Scientist: The target is an ArsR family transcriptional regulator from Bacteroidales: MDVNYKIIDTRRIMDYISSCPEAVLVEDIIRHSGADKLRVYPALFELEQSGWLEVTEREELGAPMMVRQQR

The starting binder is an antibody Fv: VH: QVQLVQSGAEVKKPGASVKVSCKGSGYTFTSHNMHWVRQAPGQRLEWIGEIYPAIGSTKYNQKFKGRVTLTVDISASTAYMELSSLRSEDTAVYYCARGNPELGSSFDIWGQGTLVTVSS VL: DVVMTQSPLSLPVTPGEPASISCRSSQSLYLFEGMIFLNWYLQKPGQSPQLLIYGASNRASGVPDRFSGSGSGTDFTLKISRVEAEDVGVYYCMQSVSRPFTFGQGTKVEIK

Structure prediction before any mutation:
Amino acid sequence: MDVNYKIIDTRRIMDYISSCPEAVLVEDIIRHSGADKLRVYPALFELEQSGWLEVTEREELGAPMMVRQQR
Amino acid sequence: QVQLVQSGAEVKKPGASVKVSCKGSGYTFTSHNMHWVRQAPGQRLEWIGEIYPAIGSTKYNQKFKGRVTLTVDISASTAYMELSSLRSEDTAVYYCARGNPELGSSFDIWGQGTLVTVSS
Amino acid sequence: DVVMTQSPLSLPVTPGEPASISCRSSQSLYLFEGMIFLNWYLQKPGQSPQLLIYGASNRASGVPDRFSGSGSGTDFTLKISRVEAEDVGVYYCMQSVSRPFTFGQGTKVEIK
């Protein structure tokens, strides 16, 4: 069975966000989650679409800047 | 081989505090979250909280609000759980468990458990 | 909090016969393809829990293939195709989709 690094890295991102009591910077997710940095933004978009995650602040061009787990 | 080894059983009076240690070996201690779970006699397992050792961030079950503190000593590869203001209903076996993101953040390795008894 | 409900709570079995344990969650444990946050543990008498199944259906390393998990959404099943004496203990489901992580009541499997 092939290892699915997309699923593993998405879980790393979820676990990092969930272990923090407040909204987190996407830069800190890149630095600390253990996920491959190239998978972070795609994973955040899927998590937002699923309703697990909300984006609380965005950069001027619309990329997520701060996120937290949706209630 | 990956192991988590916990400190020994404790007997405490109501109002005291207890600090349980959990030493990890056989893996990079900062690569996995450490979780704490307890089991009172005849009751289900209950999640207490977690710590991400690399940065020290914590998340607690609100049931224990203000009474639990999770810490780590990275150089000793050891996690600690301190529970304060003990009550008789805190009598339980306390486990540390490693969360594994490659296994869906399941708890793939557990410590042997530490019995904490709170009695007058 | 996500509520996890197991049935039965007690399951006496004859060795060699199949067993089935149900777990239901109050919220979906499915987010999207490949992301199912249901785990099963066995706590043998006098021991710590041990991981059996993660992601609803994936056996952990060293778990015999007589154990299988299935389900999606809110309804999950653990099956033992032929129960052996070493399989006695309490089985717990756990959700890992949101904090606090929560466990079912446990199902005590014992030889009758």

How does it sit?

Colleague: All structures and binding effects here are computed predictions, not laboratory measurements. H: and L: mark the binder's heavy and light chains, each numbered sequentially; target residues have no prefix.

The binder straddles the helix bearing Arg11, Met14 and Asp15. In CDR-H3, H:Ser105 hydrogen-bonds to Arg11 and Asp15. CDR-L1 lays hydrophobic side chains against Ile7, Met14 and Trp52, CDR-L3 supplies a salt bridge from L:Arg99 to Asp15, and CDR-H2 meets Tyr16, Ser19 and His32.

Scientist: The first trial puts proline in place of H:Gly104 and aspartate in place of L:Ser96. Which way does affinity move?

Colleague: Downward, in the prediction. The glycine grazes Arg11, and the serine's backbone hydrogen-bonds to it. The variant has no reliable pose, so its contacts cannot tell us why.

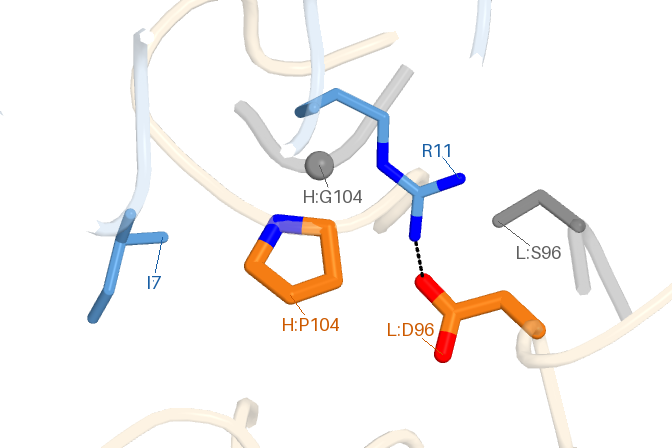
Aspartate in place of L:Ser96 and proline in place of H:Gly104 near Ile7 and Arg11, with old side chains gray, new ones orange and target residues blue. Only one of the repeated predictions is pictured each time, with dashes for its possible hydrogen bonds; a bond that most other predictions lack is treated as absent in the text.

Scientist: What follows from threonine in place of H:Ser57 and arginine in place of L:Leu31?

Colleague: Decline, as modelled. The serine hydrogen-bonds to Ser19, and the leucine rests against Met14 and Trp52. A charge may suit that oily patch poorly, but the variant's placement is uncertain, and either change could be responsible.

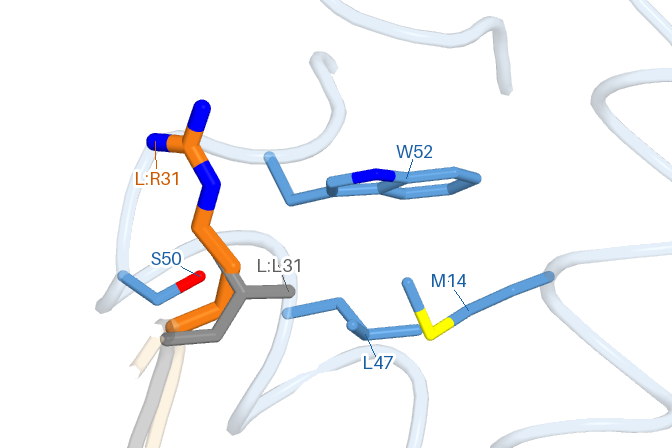
Arginine in place of L:Leu31, with Met14, Leu47, Ser50 and Trp52.

Scientist: Would you expect weaker binding with leucine in place of H:Gly104 and arginine in place of L:Ser98?

Colleague: No, better binding is expected, and this becomes the current lead. Where the serine only brushes Gln69, the longer arginine hydrogen-bonds to the backbone of Gln70. The leucine lightly touches Ile7 and Arg11. Either change may contribute.

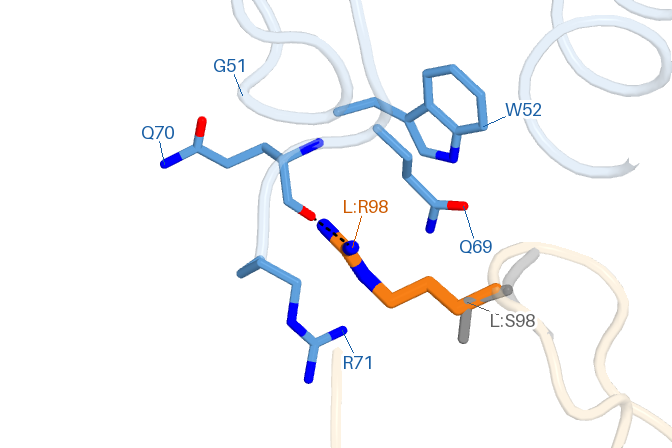
Arginine in place of L:Ser98, with Trp52, Gln69, Gln70 and Arg71.

Scientist: Does isoleucine in place of H:Leu104, with serine in place of L:Phe101, strengthen binding?

Colleague: No, predicted binding weakens. Isoleucine skims Ile7 and Arg11 just as leucine does, while the serine in CDR-L3 loses phenylalanine's faint contact with Arg11. Those small differences hardly explain the result.

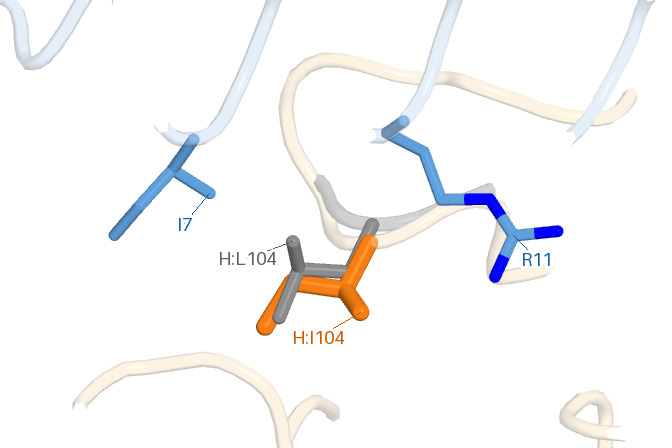
Isoleucine in place of H:Leu104, beside Ile7 and Arg11.

Scientist: Is it fair to say that leucine in place of L:Phe37 outperforms the current lead?

Colleague: Yes, by a wide predicted margin, and it is carried forward. This CDR-L1 phenylalanine lies against Arg11 and Met14; leucine keeps only Met14. Elsewhere, H:Tyr52 switches its hydrogen bond from the backbone of His32 to that of Asp15, and L:Leu31 gains Ser50. The smaller side chain may let the binder settle better around the helix.

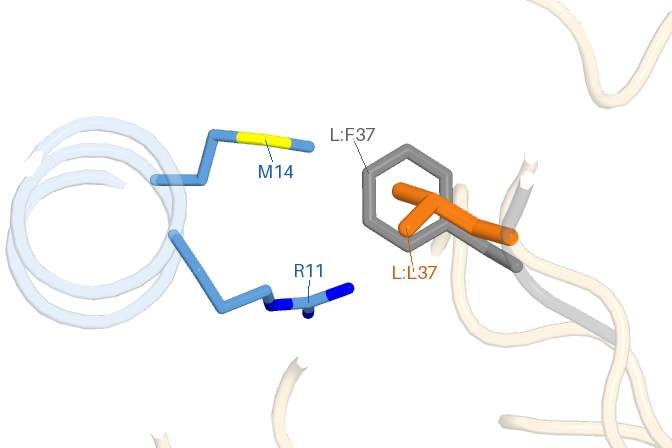
Leucine in place of L:Phe37, beside Arg11 and Met14.

Scientist: Where does affinity go with valine in place of H:Leu104 and arginine in place of H:Ser105?

Colleague: Sharply downward, as computed. In the current lead, the leucine now nestles against Ile7 and Arg11, while the serine touches Arg11 and hydrogen-bonds to Asp15. Arginine might crowd that spot, though there is no trustworthy pose to show it.

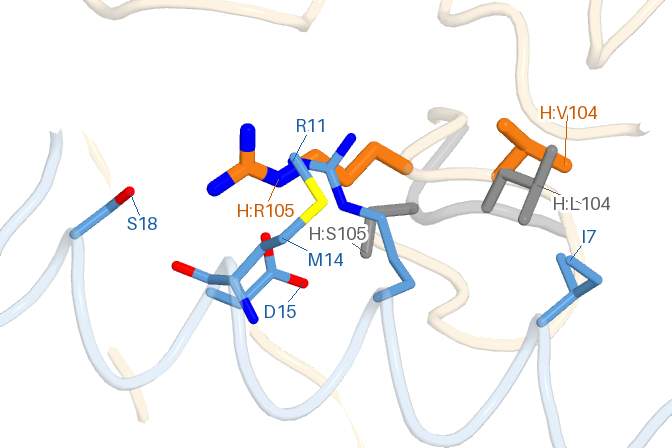
Arginine in place of H:Ser105 and valine in place of H:Leu104, overlaid on the earlier design's pose near Ile7, Arg11 and Asp15.

Scientist: How would you sum up phenylalanine in place of H:Tyr52 with leucine in place of H:Ser105?

Colleague: A steep predicted decline. The tyrosine and serine both hydrogen-bond to Asp15, and both replacements lack a hydroxyl. Losing those bonds is a plausible cause, but the variant cannot be placed with confidence.

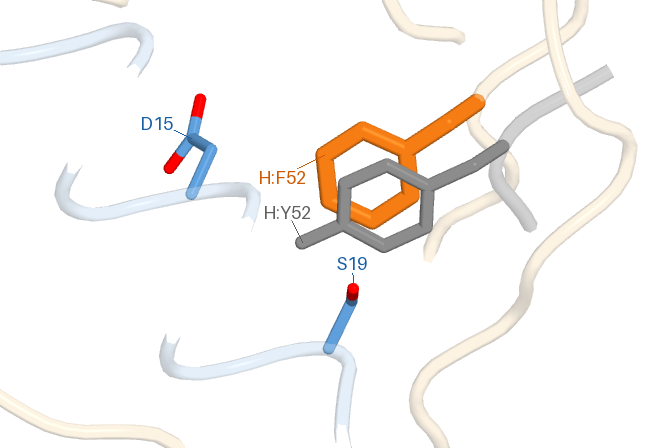
Phenylalanine in place of H:Tyr52, beside Asp15 and Ser19.

Scientist: Should isoleucine in place of L:Phe32 and histidine in place of L:Ser96 weaken binding?

Colleague: Yes, much weaker binding is expected. Isoleucine preserves the packing against Thr10 and Glu46. Histidine, however, loses both of serine's hydrogen bonds to Arg11, and H:Leu104 loses its packing. That suggests the ring is too bulky there, although the changes are not separated.

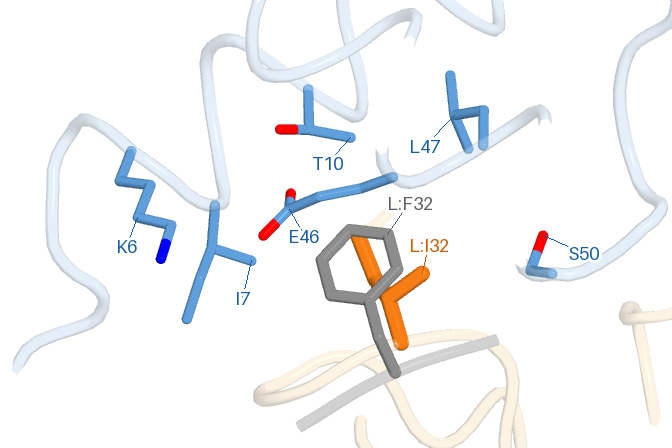
Isoleucine in place of L:Phe32, with Thr10, Glu46, Leu47 and Ser50.

Scientist: Is binding stronger with alanine in place of H:Leu104 and aspartate in place of L:Arg98?

Colleague: No, it is modelled as far weaker. Alanine scarcely reaches Ile7 and Arg11, where leucine packs. Aspartate hydrogen-bonds to Gln69 instead of the Gln70 backbone. Shorter reach at either position may be costly.

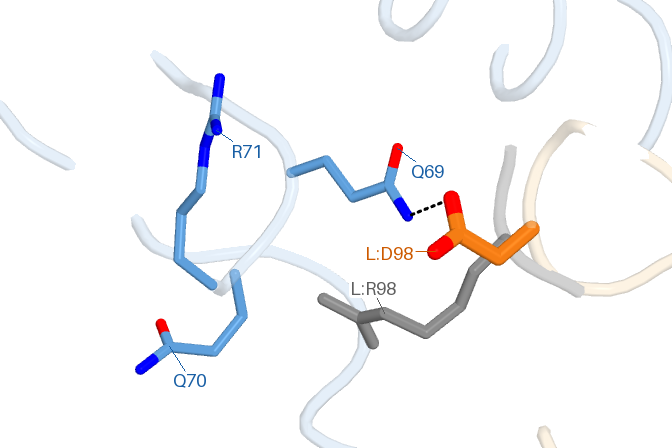
Aspartate in place of L:Arg98, with Gln69, Gln70 and Arg71.

Scientist: Does glutamine in place of L:Met35, with leucine in place of L:Val97, beat the current lead?

Colleague: No, it falls far short in the prediction. Methionine covers Ile7 and Thr10, whereas the more polar glutamine keeps only Ile7. Leucine retains valine's backbone hydrogen bond to Trp52 and adds packing there, but H:Tyr52 leaves Asp15 and Ser19 for His32. The losses seem to outweigh the gains.

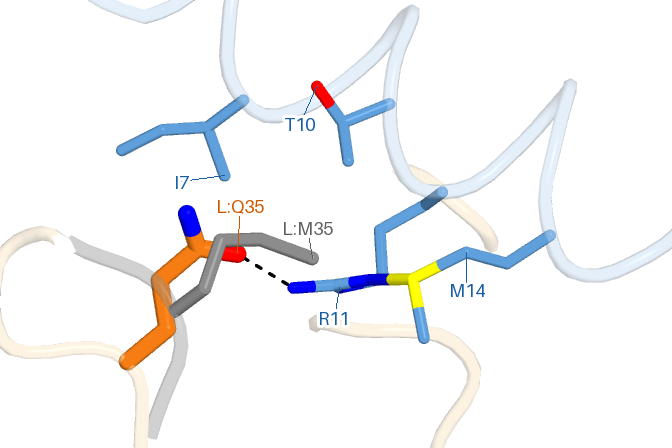
Glutamine in place of L:Met35, with Ile7, Thr10, Arg11 and Met14.

Scientist: Which way does affinity move with arginine in place of H:Ser57 and threonine in place of L:Ser96?

Colleague: Upward, by prediction, and both join the current lead. Arginine lies against Ser19, which the serine by now only grazes. Threonine, still small and bearing a hydroxyl, keeps both hydrogen bonds to Arg11. New bonds also link H:Lys59 to the Ser18 backbone and H:Ser105 to Arg11, so some benefit may be indirect.

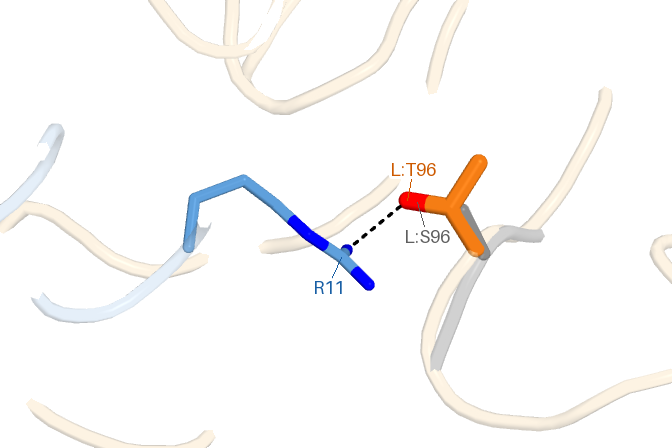
Threonine in place of L:Ser96, beside Arg11.

Scientist: Briefly, what comes of phenylalanine in place of H:Leu104 and tryptophan in place of L:Leu37?

Colleague: A large computed decline. Phenylalanine keeps Ile7 but loses Arg11, and tryptophan meets Thr10 and Arg11 instead of Met14. The binder shifts, and H:Ser105 loses its bond to Asp15. The added bulk probably disturbs the fit.

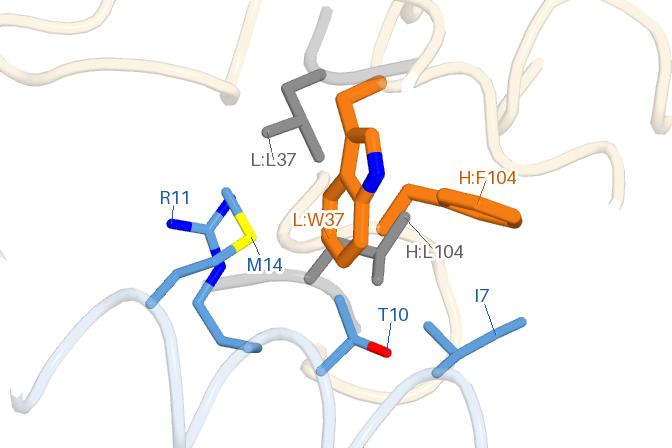
Tryptophan in place of L:Leu37 and phenylalanine in place of H:Leu104, with Ile7, Thr10, Arg11 and Met14.

Scientist: Would you anticipate weaker binding from asparagine in place of H:Arg57 and alanine in place of H:Pro101?

Colleague: No, comparable binding is predicted, so the current lead stays. Asparagine keeps the packing against Ser19 and adds a hydrogen bond. Alanine loses proline's close contact with Arg12, but H:Glu102 gains a salt bridge to that residue, perhaps compensating.

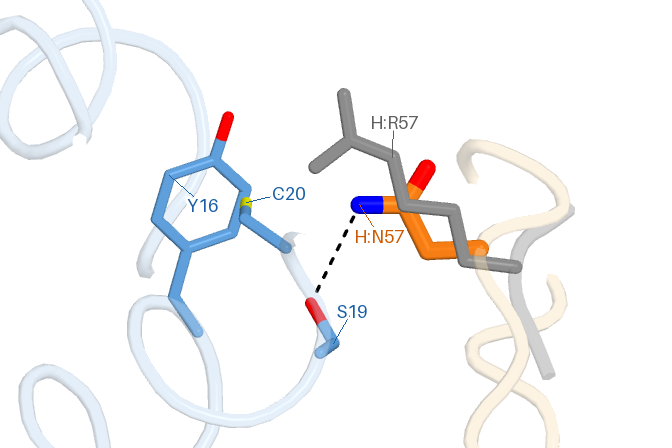
Asparagine in place of H:Arg57, with Tyr16, Ser19 and Cys20.

Scientist: Do serines in place of L:Arg98 and L:Arg99 strengthen binding?

Colleague: No, modelled binding gets much weaker. The first gives up packing against Gln69 and the bond to the Gln70 backbone. The second loses the Asp15 salt bridge and a hydrogen bond to Ser18. Removing a positive charge near Arg11 apparently cannot make up for that.

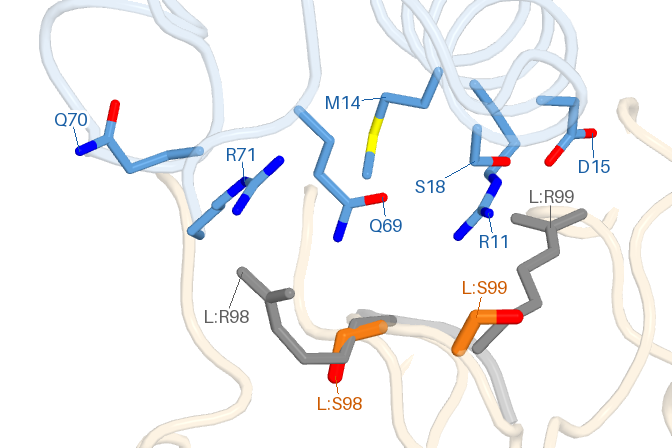
Serines in place of L:Arg98 and L:Arg99, with Arg11, Asp15, Ser18, Gln69 and Gln70.

Scientist: Does the trial with methionine in place of H:Pro101 and glutamine in place of H:Leu104 outperform the current lead?

Colleague: No, it is predicted to underperform. Methionine adds Ile8 and Arg11 to proline's contact with Arg12, while glutamine keeps Ile7 but loses Arg11. In CDR-H2, H:Ile55 loses Tyr16 and H:Arg57 loses Ser19, so extra local packing may come at a cost elsewhere.

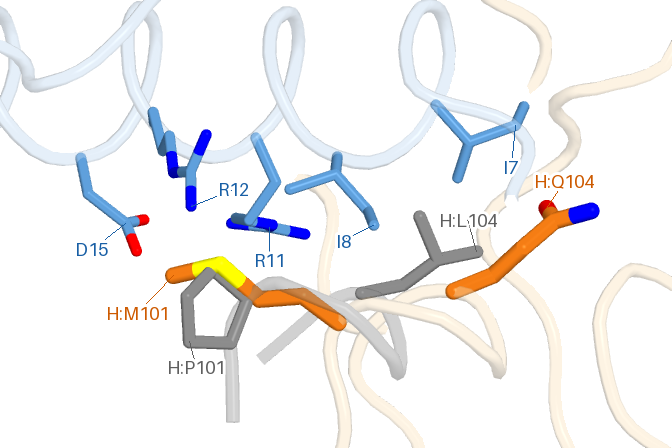
Methionine in place of H:Pro101 and glutamine in place of H:Leu104, with Ile7, Ile8, Arg11 and Arg12.

Scientist: Where does affinity head with arginine in place of H:Tyr52 and aspartate in place of H:Ser105?

Colleague: Far downward, as modelled. The tyrosine has no stable contact in the current lead, and arginine merely brushes Asp15 and Ser33. Serine hydrogen-bonds to both Arg11 and Asp15; aspartate forms a salt bridge with Arg11 but brings negative charge beside Asp15. That repulsion may outweigh the attraction.

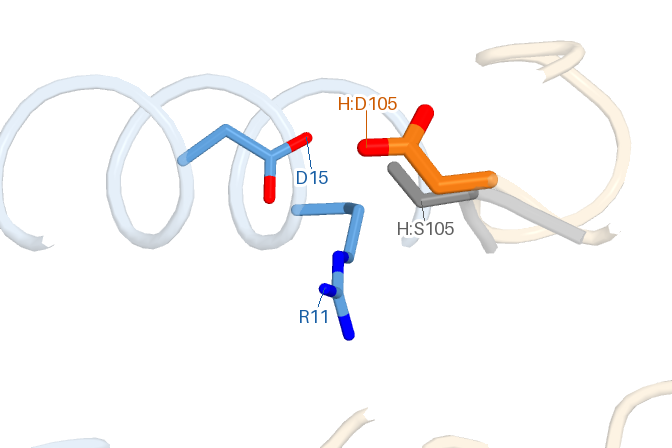
Aspartate in place of H:Ser105, beside Arg11 and Asp15.

Scientist: Which design ranks best overall?

Colleague: The one combining H:Arg57, H:Leu104, L:Leu37, L:Thr96 and L:Arg98. Its interface is confidently modelled, and its predicted binding is far better than the start's: VH: QVQLVQSGAEVKKPGASVKVSCKGSGYTFTSHNMHWVRQAPGQRLEWIGEIYPAIGRTKYNQKFKGRVTLTVDISASTAYMELSSLRSEDTAVYYCARGNPELLSSFDIWGQGTLVTVSS VL: DVVMTQSPLSLPVTPGEPASISCRSSQSLYLFEGMILLNWYLQKPGQSPQLLIYGASNRASGVPDRFSGSGSGTDFTLKISRVEAEDVGVYYCMQTVRRPFTFGQGTKVEIK

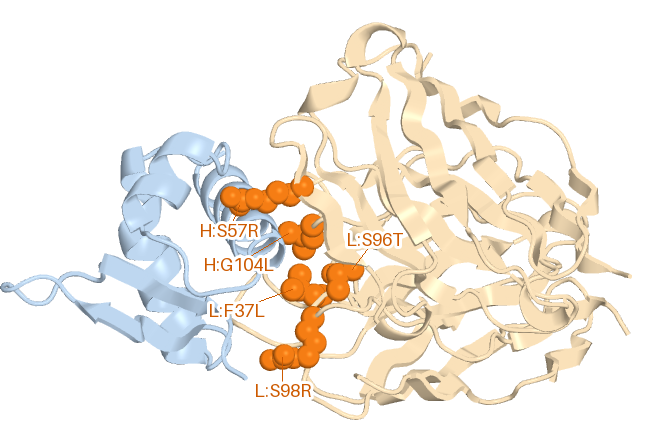
The whole final complex, with the target pale blue, the binder pale orange and side chains that differ from the start as orange spheres.

Scientist: What does this target want from a binder?

Colleague: Around Arg11 and Asp15, the predictions favor small hydroxyl side chains, H:Ser105 and L:Thr96, plus the positive L:Arg99 pairing with Asp15. They favor hydrophobic cover over Ile7, Thr10, Met14 and Trp52 from H:Leu104, L:Met35, L:Leu31 and L:Leu37. At the edges, the long L:Arg98 reaches the Gln70 backbone, while Ser19 appears to accept either arginine or asparagine as its partner.

Only the preference for L:Leu37 over phenylalanine rests on an isolated change; the rest is inferred from pairs. With that caution, the predictions favor avoiding bulky rings beside Arg11, negative charge beside Asp15, polar replacements on the hydrophobic patch, and shortening the CDR-L3 arginines.